The starting design was a nanobody directed at a nuclear transport factor 2 family protein from Promicromonospora.

Target sequence: MTTQDMTPQSSTTDNTSIISAAFTALTETGDVDAVARVLTEDFAHHRPDGTSRTKAEWLAAVRGSLEHIDGMEVTVLHLLADGDQVMLHSRRRLPTGPEITVVDIMRFEDGLIAEAWELIEPTKEADAHLTWWA

Starting nanobody: QVKLQESGGGLVQPGESLTLSCAVSVRISELIVMGWYRQAPGKQREMVASISLKGFRMYLDSVKGRFTVSRDNTKNTVKLQMNSLKPEDTAIYYCNAVADEDDKYEAYWGQGTQVTVSS

Modelled complex:
């Protein structure tokens, strides 16, 4: 006779709140080191064109973007988890820039982010490709 | 260990309001972010709202404009004001906090409080 006390998704749920905290720390304080701390040493950021950035290259790009994200408003459309992967689907409004829709997919290893994929679409330019299906 | 205790849930009619409160066992100024998640039957737990130390807020799209998250460092509480409640807001609501401990982020959760909006 065995008692089943299963919470296999508790670490998955923790991953969603950890991503929220890392994103918040970056956005509010520009604290790139806080983001770096939640990445594995061999972290890879995968771009839509099939190329990738190392941890160091990606963090450098993030540092270069900080003044652009200061004052950004974020609306969460979806924050979903399945196994070791988390997906953040958000709408972000920049103070002087365009509104963008972003999908981030992140794969976790032992509570740290090992891989990330990011897709960004500026809302004002969506019309150009929406007519492809009309 | 950070301990979180929710209060304020209940049964309401559509269009009514509720205020959820979360008492925290440590100074909330020591936390990276605090917020609220919810879980409806048969669904995954989803983020509802979060607030940082300096007041940066994020909201789920379906609650933006209706819900407001706030913090009171003096009373060591975080609140969720829920206005214009809808049946689809029915869920168990969980307080969440993330702390930076031993070079990693640690998530903490309350026990949850039931919010029911009659259909």
């Amino acid at each position: 006779m065995t008692t089943q006390d299963m919470t296999p998704q508790s670490s998955t749920t923790d991953n969603t709140s950890i991503i929220s905290a890392a994103f918040t720390a970056l956005t509010e304080t520009g604290d790139v080191d806080a983001v770096a701390r939640v990445l594995t040493e061999d972290f890879a950021h995968h771009r839509p064109d099939g190329t990738s950035r190392t941890k160091a290259e990606w963090l450098a790009a993030v540092r270069g973007s900080l003044e652009h994200i200061d004052g950004m408003e974020v609306t969460v459309l979806h924050l979903l988890a399945d196994g070791d992967q988390v997906m953040l689907h958000s709408r972000r409004r920049l103070p002087t820039g365009p509104e963008i829709t972003v999908v981030d997919i992140m794969r976790f290893e032992d509570g740290l982010i090992a891989e990330a994929w990011e897709l960004i679409e500026p809302t004002k330019e969506a019309d150009a490709h929406l007519t492809w299906w009309a | 260990q950070v301990k979180l205790q929710e209060s304020g849930g209940g049964l309401v009619q559509p269009g009514e309001s509720l205020t959820l409160s979360c008492a925290v066992s440590v100074r909330i100024s020591e936390l990276i972010v605090m917020g609220w998640y919810r879980q409806a039957p048969g669904k995954q737990r989803e983020m509802v709202a979060s607030i940082s130390l300096k007041g940066f807020r994020m909201y789920l799209d379906s609650v933006k404009g209706r819900f407001t998250v706030s913090r009171d460092n003096t009373k060591n509480t975080v609140k969720l004001q829920m206005n214009s409640l809808k049946p689809e807001d029915t869920a168990i609501y969980y307080c969440n906090a993330v702390a930076d401990e031993d070079d990693k982020y640690e998530a903490y959760w309350g026990q949850g409080t039931q919010v029911t909006v009659s259909s």

Residues are numbered sequentially along each chain, without an antibody scheme. The nanobody lay across a helical face of the target and the neighboring strand. Its CDR3 covered the target's Ile18, Ala21 and Val38 and formed a salt bridge to Arg37. CDR2 met the target's Phe23, Glu28 and Val74 and paired backbones with Val76, while the framework reached Thr13, Ser17 and Arg91.

All structures and outcomes here were computed, not measured. Each mutant was compared with the parent sequence, the best design up to that point.

## Mutant 1: positions 56 and 100

The binder received serine in place of Phe56, which had rested on the target's Val74, and tryptophan in place of Asp100, the partner of target Arg37. Grafting these onto the parent sequence loosened its predicted grip. Ser56 hydrogen-bonded to the target's Glu28, and Trp100 lay against Arg37 and Val38. These contacts apparently did not repay the loss of an aromatic ring and a salt bridge.

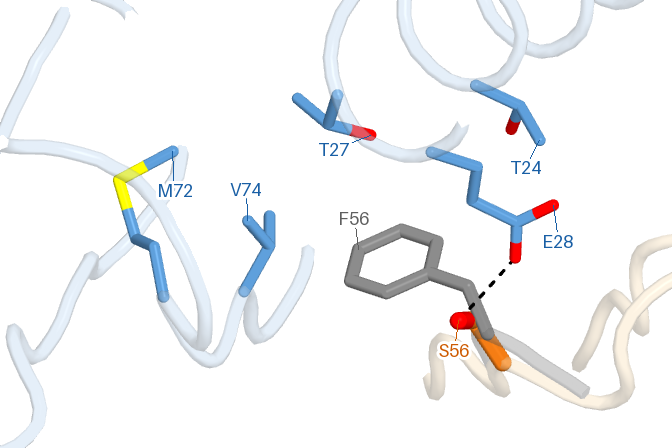
Serine (orange) in place of Phe56 (gray), with target residues including Glu28 and Val74 in blue. Dashes in these pictures mark polar contacts in a single prediction; the text counts only contacts that most of the models share.

## Mutant 2: positions 53 and 107

Tyrosine went in place of Leu53, which had grazed the target's Glu28, and arginine in place of Ala107, which had touched its Asp14. With both present, predicted binding fell. Tyr53 reached the target's Thr29, while Arg107 met Ile18 and hydrogen-bonded to the Asp14 backbone. However, binder Met58 left target Ser20 and binder Trp109 left target Ser17, suggesting that the added bulk disturbed the fit.

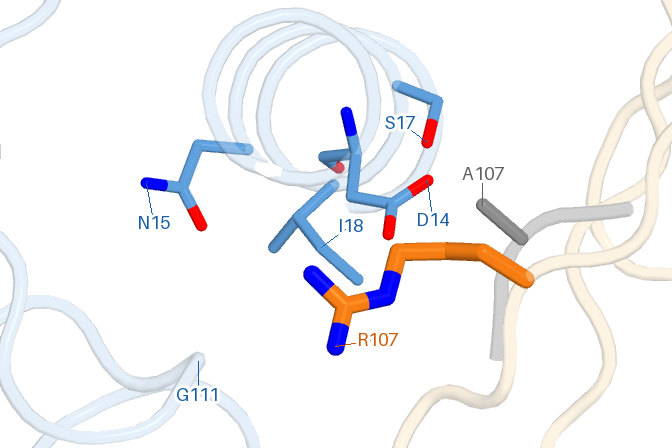
Arginine in place of Ala107, near the target's Asp14, Ser17 and Ile18.

## Mutant 3: positions 56 and 98

This mutant had isoleucine in place of Phe56, the neighbor of target Val74, and methionine in place of Val98, which had sat on the target's Ser17 and Ala21. Relative to the parent sequence, it was predicted to bind far worse. No reliable pose emerged, so contacts could not explain the result, and neither change could be singled out.

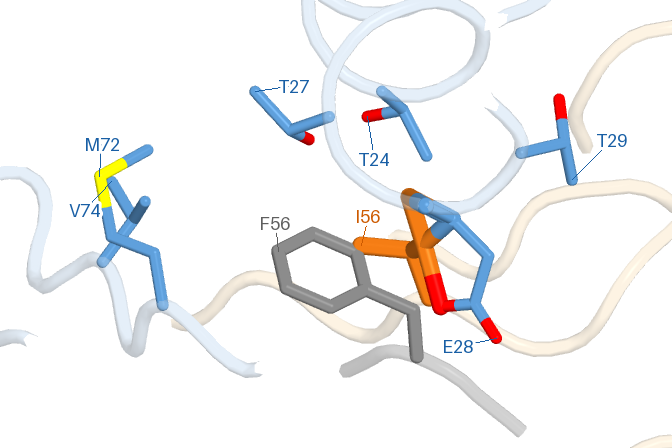
Isoleucine in place of Phe56, with the target's Thr24, Glu28 and Val74.

## Mutant 4: positions 32 and 56

Threonine stood in place of Ile32, which had touched the target's Ala21, and aspartate in place of Phe56, beside its Val74. Binding was expected to be weaker than the parent's. Thr32 kept its contact, but Asp56 brought a negative charge close to the target's Glu28, and binder Lys54 lost its backbone hydrogen bond to that residue. Repulsion probably compounded the loss of the ring.

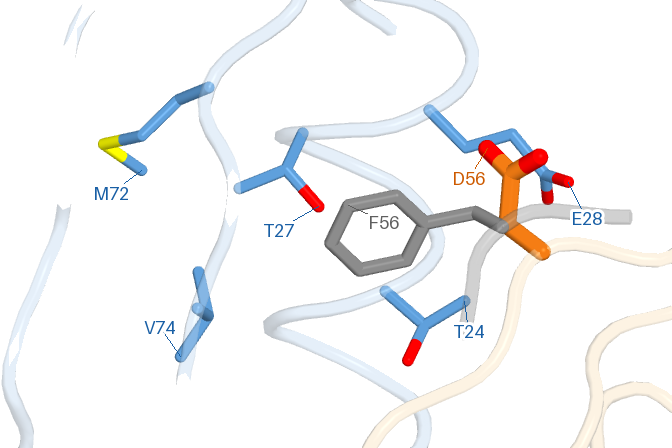
Aspartate in place of Phe56, with the target's Thr27, Glu28 and Val74.

## Mutant 5: positions 53 and 103

The changes were methionine in place of Leu53, at the fringe of target Glu28, and serine in place of Asp103, which had leaned on target Arg37. In the prediction, this binder roughly matched its parent, which was retained. Met53 and Ser103 only brushed those same residues. Asp103 seemed dispensable, perhaps because the binder still had Asp100 to pair with the arginine.

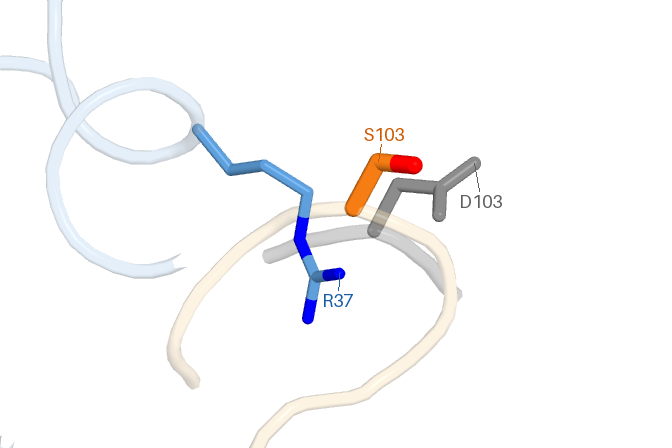
Serine in place of Asp103, beside the target's Arg37.

## Mutant 6: positions 56 and 104

Threonine was put in place of Phe56, which had contacted target Val74, and glutamine in place of Lys104, which had skimmed target Asp110. The target was predicted to find this mutant a looser partner. Thr56 hydrogen-bonded to the target's Glu28, Gln104 made no lasting contact, and binder Met47 came off target Val76. As with serine, a small hydroxyl side chain seemed a poor substitute for the ring.

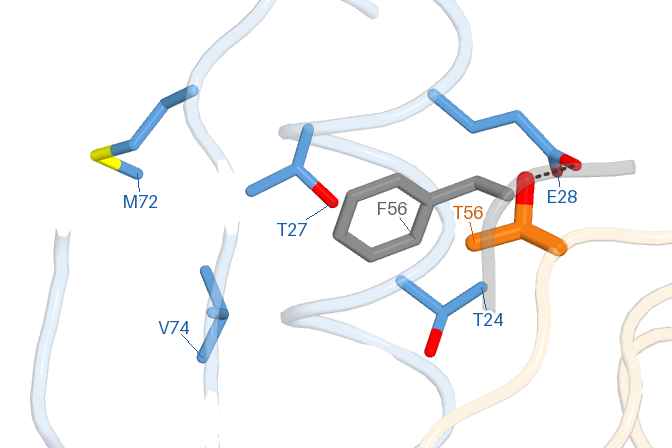
Threonine in place of Phe56, with the target's Thr24, Glu28 and Val74.

## Mutant 7: positions 32 and 50

The binder took valine in place of Ile32, which had rested on target Ala21, and glutamine in place of Ser50, which had scarcely reached target Ser20. These changes left its predicted grip about the same and were not kept. Gln50 hydrogen-bonded to the target's Ser20 and Thr24, while the shorter Val32 drew back from Ala21. Gain and loss may have cancelled, or the new bonds may have offered little over bonds to water.

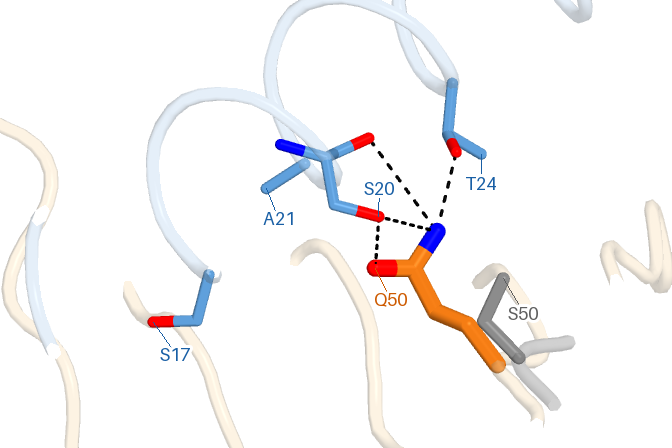
Glutamine in place of Ser50, near the target's Ser20 and Thr24.

## Mutant 8: positions 56 and 107

Methionine came in place of Phe56, and serine in place of Ala107; the old residues had touched the target's Val74 and Asp14, respectively. Modelled binding dropped. Met56 settled on the target's Thr24 and Thr27, away from Val74. Ser107 hydrogen-bonded to target Ser17, but binder Trp109 lost its packing there. Hydrophobicity alone appeared insufficient at position 56.

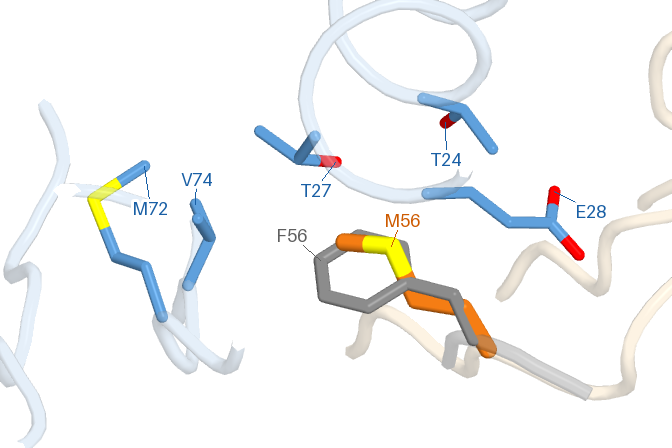
Methionine in place of Phe56, with the target's Thr24, Thr27 and Val74.

## Mutant 9: positions 58 and 105

Tyrosine went in place of Met58, which had lain against the target's Ser20, Phe23 and Val74, and valine in place of Tyr105, which had covered its Ile18, Ala21, Ala22 and Val38. Compared with the parent sequence, predicted binding was far worse. Tyr58 turned toward the target's Thr24 and Thr27, Val105 reached only Val38, and binder Phe56 left target Val74. Stripping two hydrophobic patches at once probably accounted for the large loss.

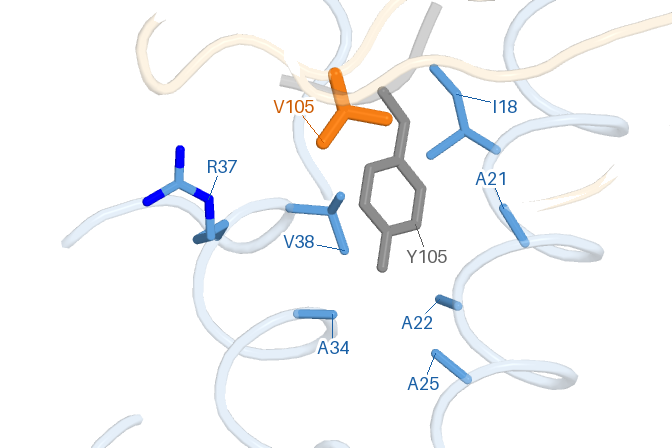
Valine in place of Tyr105, with the target's Ile18, Ala21, Ala22 and Val38.

## Mutant 10: positions 53 and 58

This mutant carried proline in place of Leu53, marginal to target Glu28, and phenylalanine in place of Met58, which had spanned the target's Ser20, Phe23 and Val74. Its expected binding was weaker than the parent's. Pro53 remained marginal, Phe58 held only target Phe23, and the backbone pairing of binder Tyr59 with target Val76 disappeared. A rigid ring may have fitted less well than flexible methionine, although proline could also have distorted CDR2.

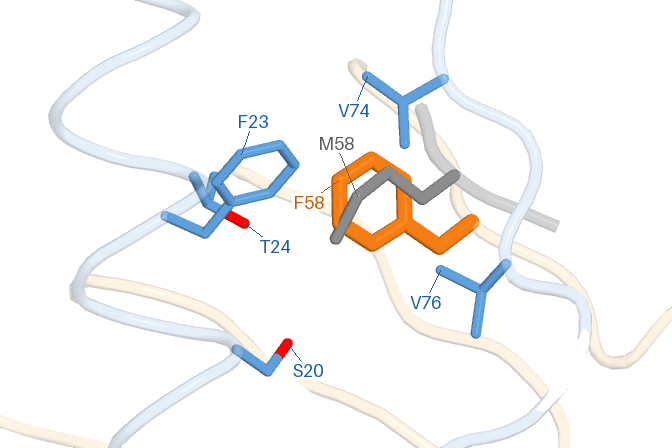
Phenylalanine in place of Met58, near the target's Phe23, Val74 and Val76.

## Mutant 11: positions 56 and 59

The changes were tyrosine in place of Phe56, next to target Val74, and asparagine in place of Tyr59, whose backbone had paired with target Val76. The binder about equalled its parent in the prediction and did not replace it. Tyr56 lay on the target's Thr27 and Glu28 and hydrogen-bonded to the Met72 backbone. Asn59 preserved the pairing, which uses no side-chain atoms. Keeping an aromatic ring at position 56 plausibly made the exchange tolerable.

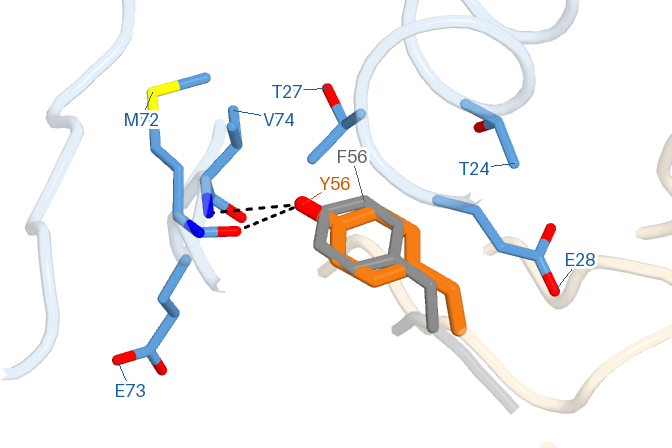
Tyrosine in place of Phe56, with the target's Thr27, Glu28 and Met72.

## Mutant 12: positions 56 and 100

Leucine stood in place of Phe56, which had met target Val74, and proline in place of Asp100, which had paired with target Arg37. The modelled result was a looser partner for the target. Leu56 only grazed the target's Thr27 and Glu28, and Pro100 hardly met Arg37. Lost packing and the missing salt bridge were both plausible causes.

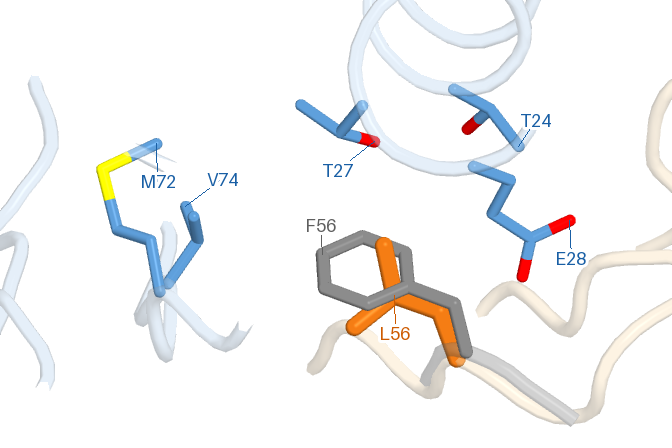
Leucine in place of Phe56, with the target's Thr27, Glu28 and Val74.

## Mutant 13: positions 33 and 107

The binder received serine in place of Val33, which had touched target Ala21, and proline in place of Ala107, which had touched target Asp14. Grafting these onto the parent improved its predicted grip, and the mutant became the parent sequence. Ser33 stayed on Ala21, while Pro107 lay against both Asp14 and Ile18. Binder Ser50 gained a hydrogen bond to target Ser20, and binder Ser52 met target Thr24. Proline may have added compact packing without the disturbance seen in the arginine and serine mutants, but the smaller Ser33 could equally have let the surfaces close.

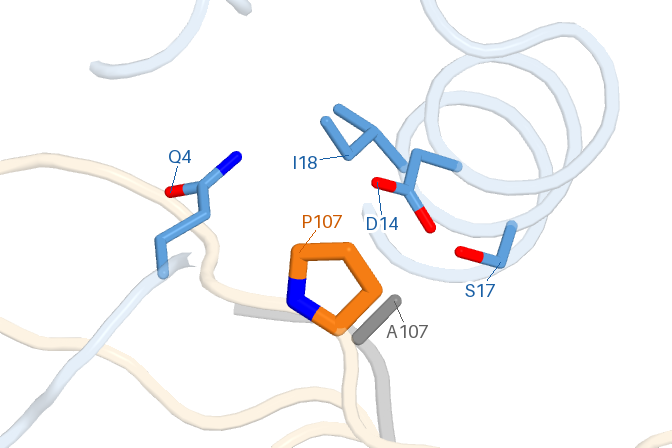
Proline in place of Ala107, near the target's Asp14, Ser17 and Ile18.

## Mutant 14: positions 56 and 108

Asparagine went in place of Phe56, now resting on the target's Thr24, Thr27 and Val74, and isoleucine in place of Tyr108, which had made no stable contact. Predicted binding fell sharply. Asn56 hydrogen-bonded to the target's Thr24, Thr27 and Glu28 but left Val74, while Ile108 stayed clear of the target. Polar bonds again seemed unable to replace the ring, though an indirect effect on CDR3 was possible.

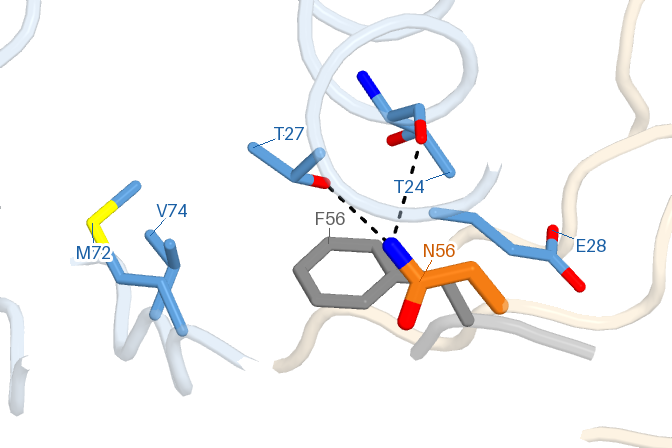
Asparagine in place of Phe56, with the target's Thr24, Thr27, Glu28 and Val74.

## Mutant 15: positions 52 and 54

Glycine came in place of Ser52, which had touched target Thr24 and hydrogen-bonded to Glu28, and tyrosine in place of Lys54, which had held that glutamate by packing and a backbone hydrogen bond. Relative to the parent sequence, this mutant was predicted to bind better, and it became the new parent. Gly52 made only faint contact, Tyr54 kept the lysine's interactions, and binder Ser50 lost its bond to target Ser20. Binder Phe56, however, now reached target Phe23. Glycine may have given the loop room to seat that ring more deeply.

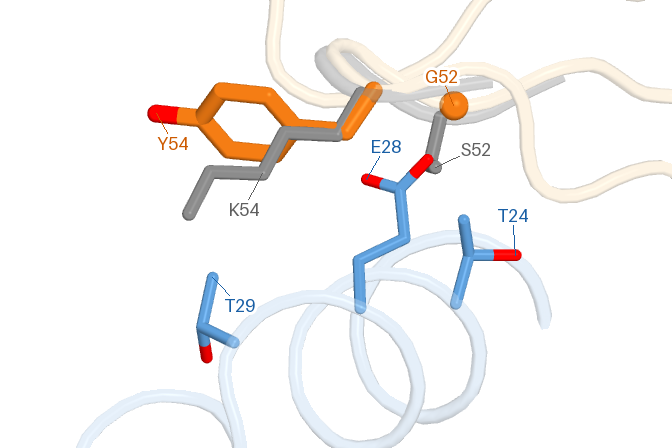
Glycine in place of Ser52 and tyrosine in place of Lys54, with the target's Thr24, Glu28 and Thr29.

## Mutant 16: positions 54 and 105

Lysine returned in place of Tyr54, beside target Glu28, and phenylalanine went in place of Tyr105, which had covered the patch around target Ile18 and Val38 and hydrogen-bonded to the Ala34 backbone. Expected binding was on par with the parent's, and the parent was kept. Lys54 preserved the backbone bond to Glu28, and Phe105 retained most of the packing without the hydroxyl's bond. This suggested that the ring mattered most at position 105, and that the preceding gain owed more to Gly52 than to Tyr54, although neither was tested alone.

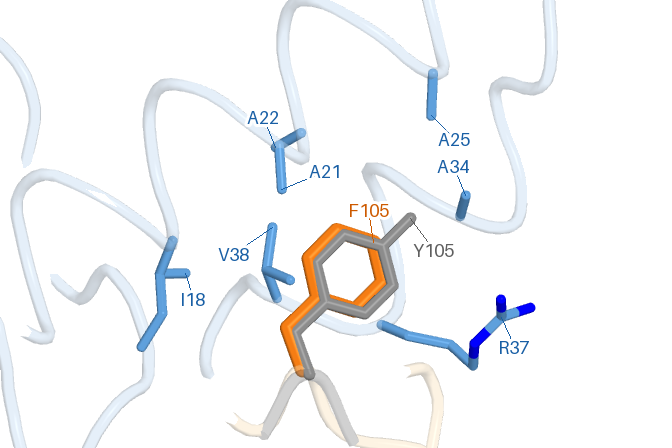
Phenylalanine in place of Tyr105, with the target's Ile18, Ala21, Ala34 and Val38.

## The final design

Mutant 15 was the best overall, carrying Ser33, Gly52, Tyr54 and Pro107. It was predicted to bind far better than the starting design, with a confidently modelled interface.

Final nanobody: QVKLQESGGGLVQPGESLTLSCAVSVRISELISMGWYRQAPGKQREMVASIGLYGFRMYLDSVKGRFTVSRDNTKNTVKLQMNSLKPEDTAIYYCNAVADEDDKYEPYWGQGTQVTVSS

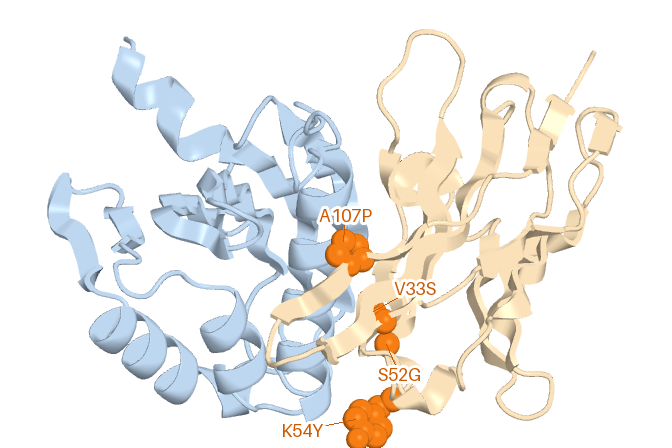
The whole final complex, with the target in pale blue, the binder in pale orange and the changed side chains as orange spheres.

Because changes always came in pairs, preferences at single positions remained inferences. The predictions favored an aromatic ring at binder position 56, against the target's Phe23, Thr24, Thr27 and Val74, with flexible methionine beside it at 58. They favored another ring at 105, over the target's Ile18, Ala21, Ala22 and Val38, and aspartate at 100 facing Arg37. Small residues at 33 and 52 and proline at 107 accompanied the gains.

The final model also gripped the target's Glu28 through the backbone of binder residues 53 to 56, and its Val76 through the backbones of 59 and 61. In the framework, Asp61 paired with target Arg91, and Trp109 engaged the target's Thr13, Asp14 and Ser17. The predictions argued against aliphatic or small polar residues at 56, especially a negative charge beside target Glu28, and against rings at 58, shrinking 105, or trading hydrophobic packing for extra hydrogen bonds.